# Reading a minibinder interface on a thioredoxin family protein

The starting design was a helical minibinder of 94 residues, modelled against a thioredoxin family protein from Pseudomonadota.

Target sequence: MPAPRLIVVHRRDCALCEEMLAELDKLGRSIALPPVDVVDVDADPLLRRRHGLDVPVLLVDGTVVCRHRLDPGELARALRPPPGAGG

Starting design: SEERLREMIREIKNIIRNLARRYPEASLLARAILEYAERVKSFKSLYRLAYMLANLLKNFEGEEREEGERLSRLLKEGDEEGILRFLEEKARRQ

Structure prediction before any mutation:
Amino acid sequence: MPAPRLIVVHRRDCALCEEMLAELDKLGRSIALPPVDVVDVDADPLLRRRHGLDVPVLLVDGTVVCRHRLDPGELARALRPPPGAGG
Amino acid sequence: SEERLREMIREIKNIIRNLARRYPEASLLARAILEYAERVKSFKSLYRLAYMLANLLKNFEGEEREEGERLSRLLKEGDEEGILRFLEEKARRQ
């Protein structure tokens, strides 16, 4: 079963983006995180149009989990197996 | 000075609030930037706040995008007087 894919859509010169990435790095020292891919929102005009006002945004398997700030509880819930699998 | 710092923070916050009113789709980002603004206590963090304003402006088309590009240039050049004029002029037109 493939590990979840974590993506942070970020922008240069963005204090909130730097804070979210730093918080993810700090959390990764406490719990095992899948690798975090970082995507520059301004590298793709379509991505800028869709996510430019949501930056920084954290996605887990394509689903938005956090906007603007890391919520470790929401991330932890997104990484747990579904409850129907035996919890 | 501390008075100058507070004035610039106030001007940036007012511009961001007006943008959120004009562009409701920017409301969540504007709120997050305004929360960051509450933590600004130095000119270093003020410049970071101003960069976030420039980036916010660049999300829109036309005049706002051009203003965001201009503010970015002023920040990269360290043109404090240019930044002050930009903020005063933008706030006055709101």

The binder met the target with its second and third helices. On helix 2, Glu25, Ala26 and Leu29 gathered around target Leu53, while Leu29 and Ala32 lay against target His68. Further along, Tyr36 rested on target Ala15, and Glu35 and Arg39 formed salt bridges with target Arg69 and Glu19, respectively.

On helix 3, Arg48 paired with target Glu18, and Met52 covered target Ala15 and Leu16. Binder Tyr51, Asn55 and Asn59 lined the target loop running from Arg11 to Asp13.

Every structure and outcome here reflects a prediction model's judgement, with nothing measured in a lab. Mutations always refer to the binder, and each mutant was compared with the working design, meaning the best one up to that point.

## Leu29Ala

With Leu29Ala, the mutant scored far below the starting design. The leucine had reached both Leu53 and His68 on the target, and once it was cut back to a methyl group, the model could not place the binder reliably. Lost hydrophobic contact is a plausible cause in this sequence background.

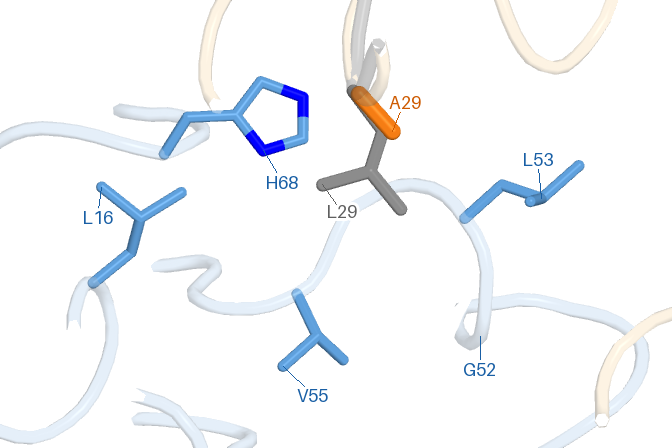
Leu29Ala laid onto the earlier pose, with the old side chain in gray, the new one in orange and target residues, including Leu53 and His68, in blue. These views use one predicted model apiece and draw its polar contacts as dashes; the discussion ignores those that don't recur across predictions.

## Arg48Lys

The modelled interface improved with Arg48Lys, and this mutant became the working design. Lysine preserved both of arginine's roles on helix 3, lying against target Ala15 and pairing with target Glu18. Elsewhere, binder Tyr36 gained contact with target Glu19. The smaller charged group may have let the neighbouring side chains settle more closely against this target helix.

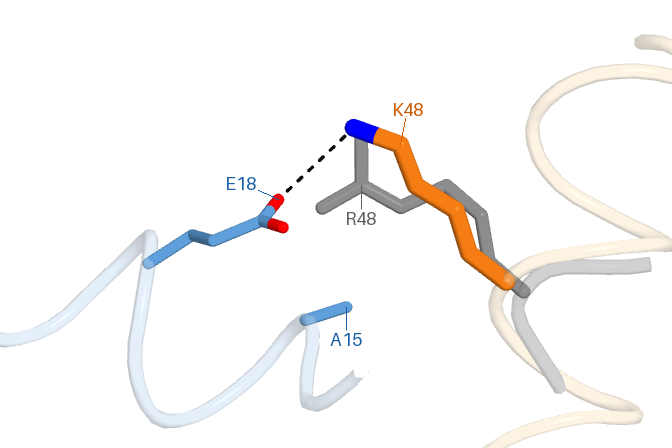
Arg48Lys beside target Ala15 and Glu18.

## Tyr51Asn and Asn55Glu

Predicted binding was greatly reduced by Tyr51Asn with Asn55Glu. At position 51, packing against target Asp13 gave way to a hydrogen bond with its backbone. Glu55 gained a salt bridge to target Arg11, but lost asparagine's hydrogen bonds to the backbone of target Arg12 and Asp13 and sat near the like charge of target Asp42. The new polar contacts apparently did not cover the losses, though either mutation could be responsible.

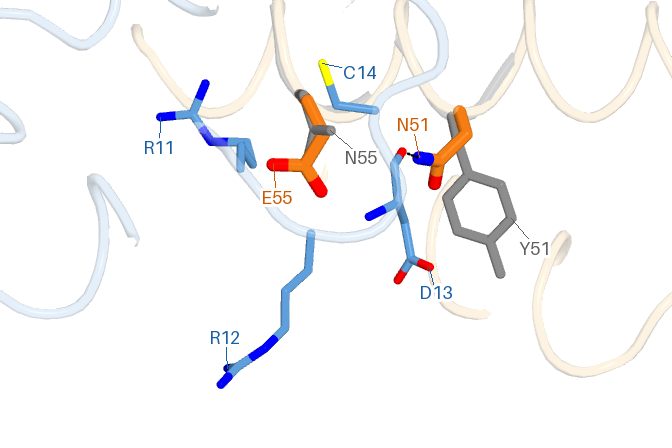
Tyr51Asn and Asn55Glu along the target stretch from Arg11 to Cys14.

## Lys48Arg and Tyr51Arg

The mutant carrying Lys48Arg and Tyr51Arg was much less likely to bind, by the model. No dependable arrangement emerged to replace the contacts of Lys48 with target Ala15 and Glu18, or of Tyr51 with target Asp13. Since the starting design had docked with Arg48, suspicion falls mainly on Arg51, however attractive a positive charge beside an aspartate may look.

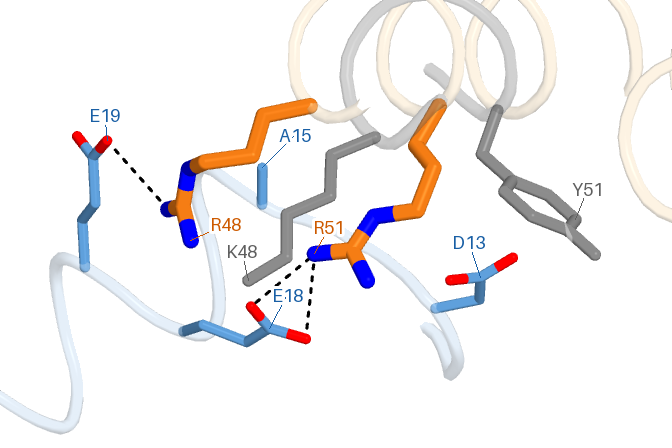
Lys48Arg and Tyr51Arg with target Asp13, Ala15, Glu18 and Glu19.

## Leu29Ile and Ile33Glu

Combining Leu29Ile with Ile33Glu gave what was expected to be a much weaker binder. Leu29 had lain against target Leu53 and His68, and Ile33 had only grazed target Leu16. The mutant's position on the target was uncertain. Isoleucine branches closer to the backbone than leucine, and glutamate brings charge into a hydrophobic position, so either could have disturbed helix 2.

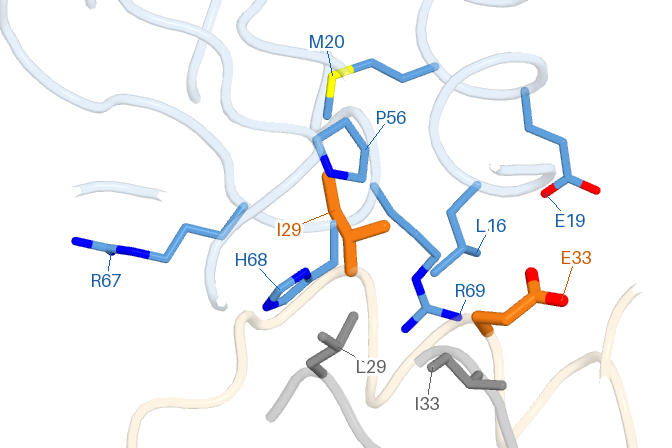
Leu29Ile and Ile33Glu overlaid on the earlier pose, near target Leu16, His68 and Arg69.

## Ala32Thr and Tyr51Met

The modelled interface deteriorated sharply with Ala32Thr and Tyr51Met. Position 32 switched from target His68 to Leu16, while methionine maintained the contact with target Asp13. Binder Leu28 gained packing against target His68, and Asn59 a hydrogen bond to target Arg11. However, binder Tyr36 came away from target Ala15 and Glu19, and Arg39 lost its salt bridge. Those losses along helix 2 may have outweighed the gains.

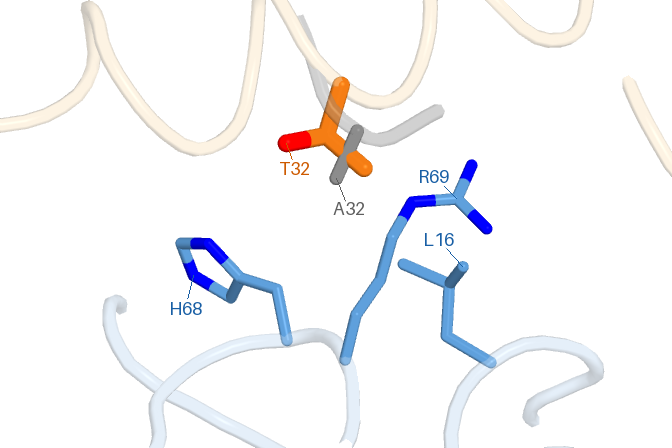
Ala32Thr among target Leu16, His68 and Arg69.

## Leu29Ala on the Lys48 background

Leu29Ala, this time alongside Lys48, scored below the working design. The binder could be placed on this occasion, but alanine only brushed target Leu53 and His68, where leucine had made full contact. This suggests that shortening the side chain, with no other adjustment, left the patch poorly filled.

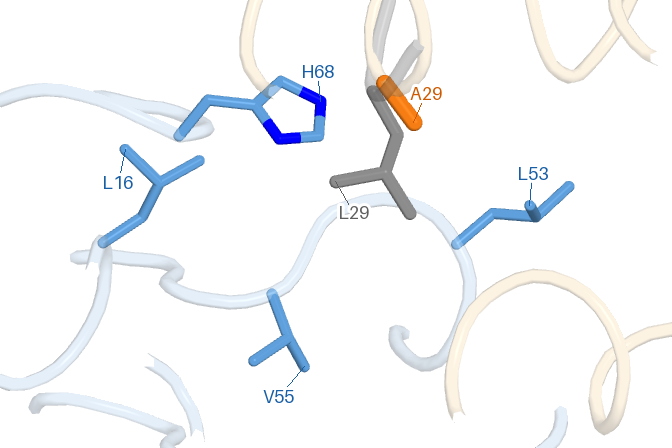
Leu29Ala facing target Leu16, Leu53, Val55 and His68.

## Arg39Asn and Leu56Val

Together, Arg39Asn and Leu56Val reduced predicted binding. The short, neutral asparagine gave up the salt bridge to target Glu19, and valine lost the marginal contact that Leu56 had made with target Leu53. Neither new residue engaged the target consistently. The missing charge pair is the more obvious explanation, but the two mutations were not separated.

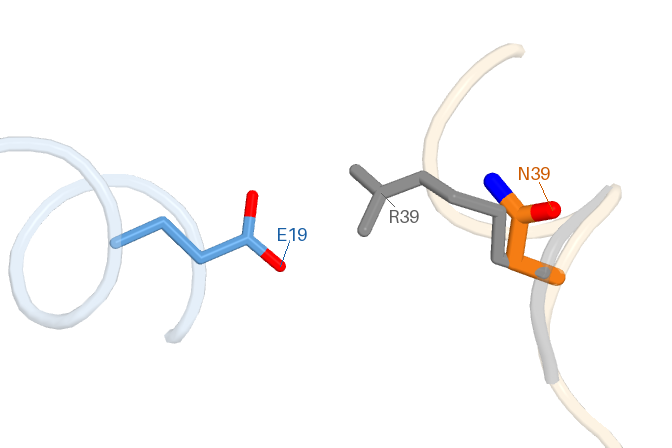
Arg39Asn opposite target Glu19.

## Ile33Ser

Ile33Ser alone made the design far less likely to bind, by the model. Isoleucine had merely skimmed target Leu16, and serine made no lasting contact, while binder Asn59 gained a hydrogen bond to target Arg11. These small changes do not explain so large a drop. Ile33 may support the binder's own hydrophobic packing, which would also fit the result for the mutant containing Glu33.

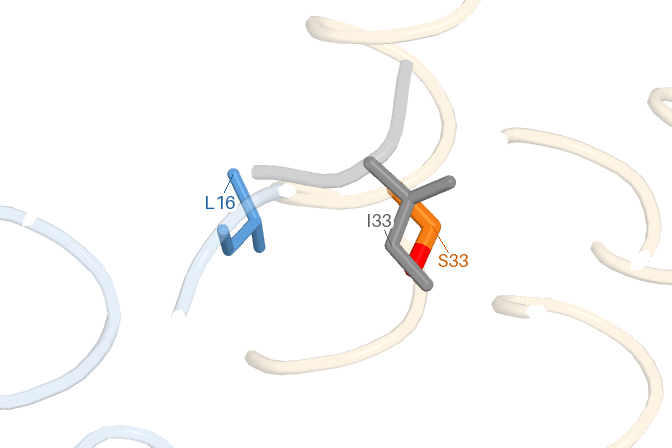
Ile33Ser next to target Leu16.

## Tyr36Lys

Predicted binding fell steeply with Tyr36Lys. The tyrosine had spread across target Ala15 and Glu19, and without it the model found no convincing docking. Lysine could in principle pair with the glutamate, but a thin, flexible chain is probably a poor substitute for a broad ring against this helix.

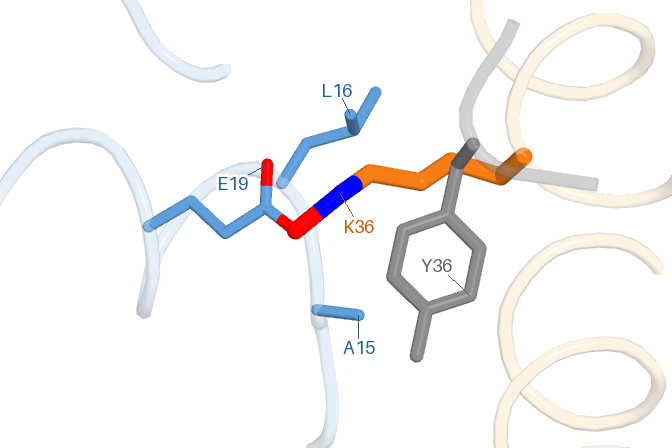
Tyr36Lys with target Ala15, Leu16 and Glu19.

## Leu29Gln and Glu35Asp

The Leu29Gln and Glu35Asp mutant scored far below the working design. Its placement was too uncertain for new contacts to be read. Glutamine put a polar amide where leucine had met target Leu53 and His68, and aspartate shortened the side chain that had reached target Arg69. Poorer packing, a stretched salt bridge or both could account for the result.

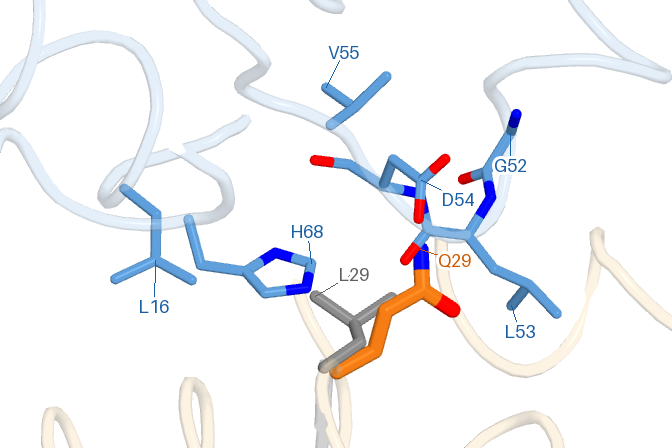
Leu29Gln superimposed on the earlier pose, by target Leu53, Val55 and His68.

## Tyr36Met and Asn59Arg

A much weaker binder was expected from Tyr36Met with Asn59Arg. Previously, Tyr36 had covered target Ala15 and Glu19, and Asn59 had leaned on target Leu53. Afterwards, the model did not settle on a binding mode. This echoes the earlier removal of the ring at position 36, although the long, charged Arg59 may have contributed too.

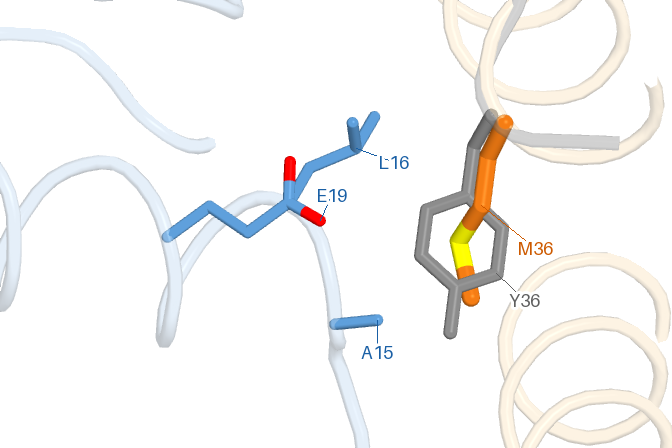
Tyr36Met placed on the earlier pose, against target Ala15, Leu16 and Glu19.

## Leu29Val

With Leu29Val, the modelled interface deteriorated. Valine still reached both Leu53 and His68 on the target, so the contact partners alone do not explain the decline. Its shorter reach and lower preference for helices may have made it a less comfortable fit.

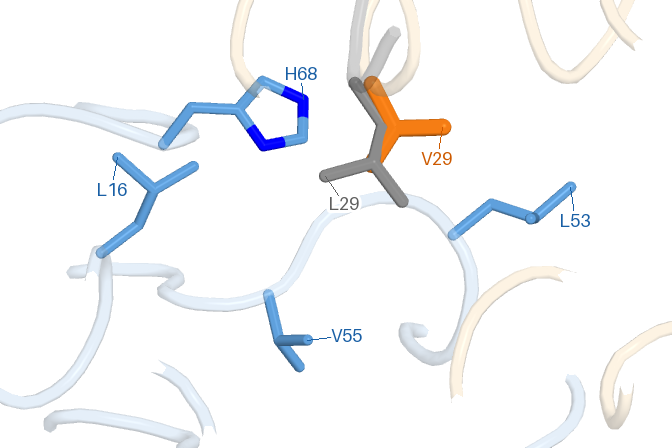
Leu29Val near target Leu16, Leu53, Val55 and His68.

## Glu25Ser and Asn55Glu

Pairing Glu25Ser with Asn55Glu greatly reduced predicted binding. Serine retained only a trace of the contact with target Leu53. Glu55 again exchanged hydrogen bonds to the target loop's backbone for a salt bridge with target Arg11, close to target Asp42. A charged carboxylate cannot donate hydrogen bonds as an amide does. Two similar outcomes cast suspicion on Glu55, although it never appeared alone.

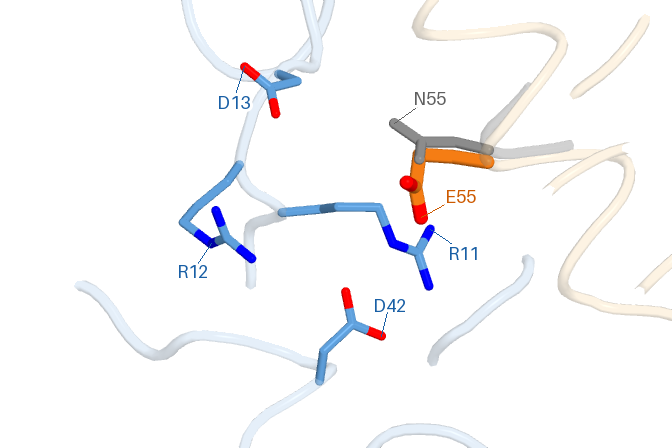
Asn55Glu amid target Arg11, Arg12, Asp13 and Asp42.

## Leu28Gly and Leu29Ala

Pairing Leu28Gly with Leu29Ala improved predicted binding, and both joined Lys48 in the working design. Position 28 made only glancing contact with target His68 before and after, while Ala29 again loosened the contacts with target Leu53 and His68.

Leu29Ala alone had scored below the same working design, so Gly28 made the difference in the presence of Ala29. The contacts do not show why. Removing both bulky side chains may have let helix 2 sit a little differently, but Gly28 was never tested beside Leu29.

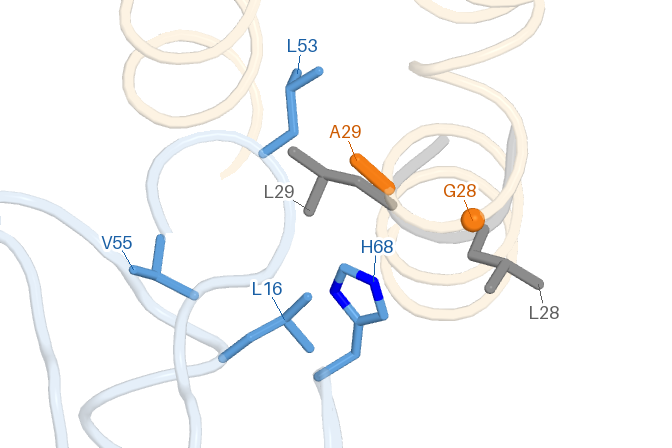
Leu28Gly and Leu29Ala across from target Leu16, Leu53, Val55 and His68.

## Ala32Gly and Lys48His

Adding Ala32Gly and Lys48His gave a mutant that scored far below the new working design. Gly32 lost contact with target His68, and the binder shifted. His48 left target Ala15 and Glu18 for Leu16, Glu19 and Arg69, hydrogen bonding to the latter two.

Binder Ala29 now pressed against target Leu53, and Tyr51 against target Ala15 and Leu16. Meanwhile, Glu25 parted from target Leu53, and Tyr36 from target Ala15 and Glu19. The rearranged contacts seem to have been a poor exchange, though the shift cannot be assigned to one mutation.

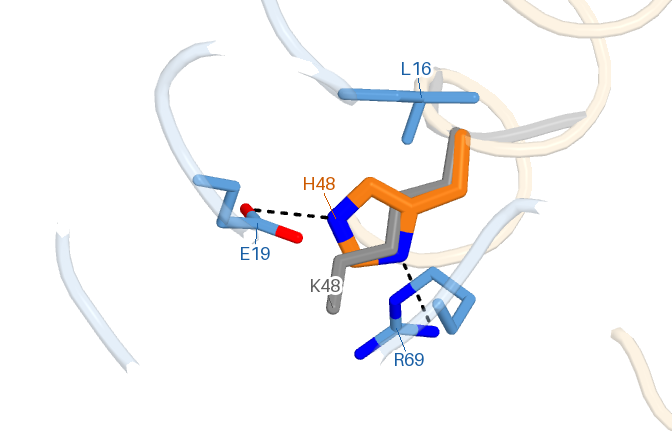
Lys48His near target Leu16, Glu19 and Arg69, with the old binder laid onto the new pose.

## Glu25Trp

By the model, Glu25Trp left the design much less likely to bind. Glutamate had rested against target Leu53, whereas the tryptophan mutant had no trustworthy placement. An aromatic ring can suit a leucine neighbour, but this one may have been too bulky for the space available.

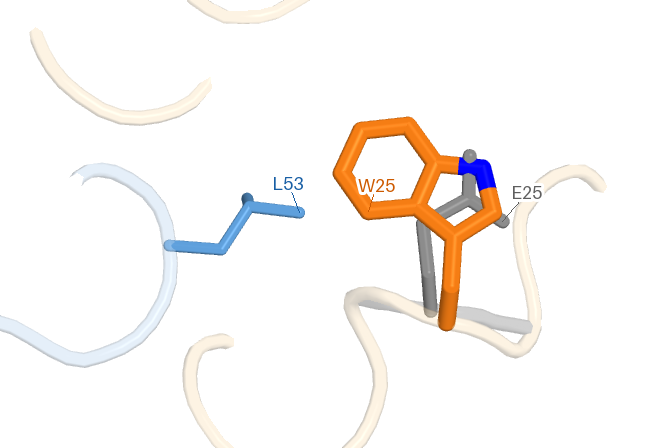
Glu25Trp mapped onto the earlier pose beside target Leu53.

## The final design

The best design overall carried Leu28Gly, Leu29Ala and Arg48Lys. It scored far above the start, and its interface was predicted with confidence.

Final sequence: SEERLREMIREIKNIIRNLARRYPEASGAARAILEYAERVKSFKSLYKLAYMLANLLKNFEGEEREEGERLSRLLKEGDEEGILRFLEEKARRQ

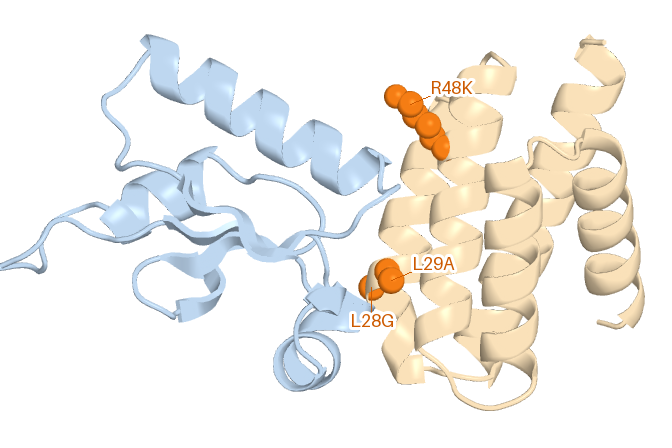
The whole final complex, with the target in pale blue, the binder in pale orange and the side chains that differ from the start as orange spheres.

## What this target wants from a binder

At the target helix bearing Ala15, Leu16, Glu18 and Glu19, the predictions favor hydrophobic cover flanked by positive charges. Binder Tyr36 and Met52 supplied the cover, although Met52 was never varied. Arg39 and Lys48 paired with the glutamates, with lysine preferred to arginine at position 48.

Along the target's Arg11 to Asp13 loop, they favor keeping the ring of binder Tyr51 and the hydrogen-bonding amide of Asn55, on evidence from paired mutations. Near target Leu53 and His68, the preferred binder combination was Glu25 with small residues at 28, 29 and 32. Ala29 was favored only alongside Gly28, and with Leu28 present, leucine was the best residue tried at 29.

The predictions argue against polar replacements for binder Ile33, removal of the ring at 36 and tryptophan at 25. They also advise against judging a mutation by one new salt bridge or hydrogen bond, since several mutants gained such a contact while the modelled interface as a whole deteriorated.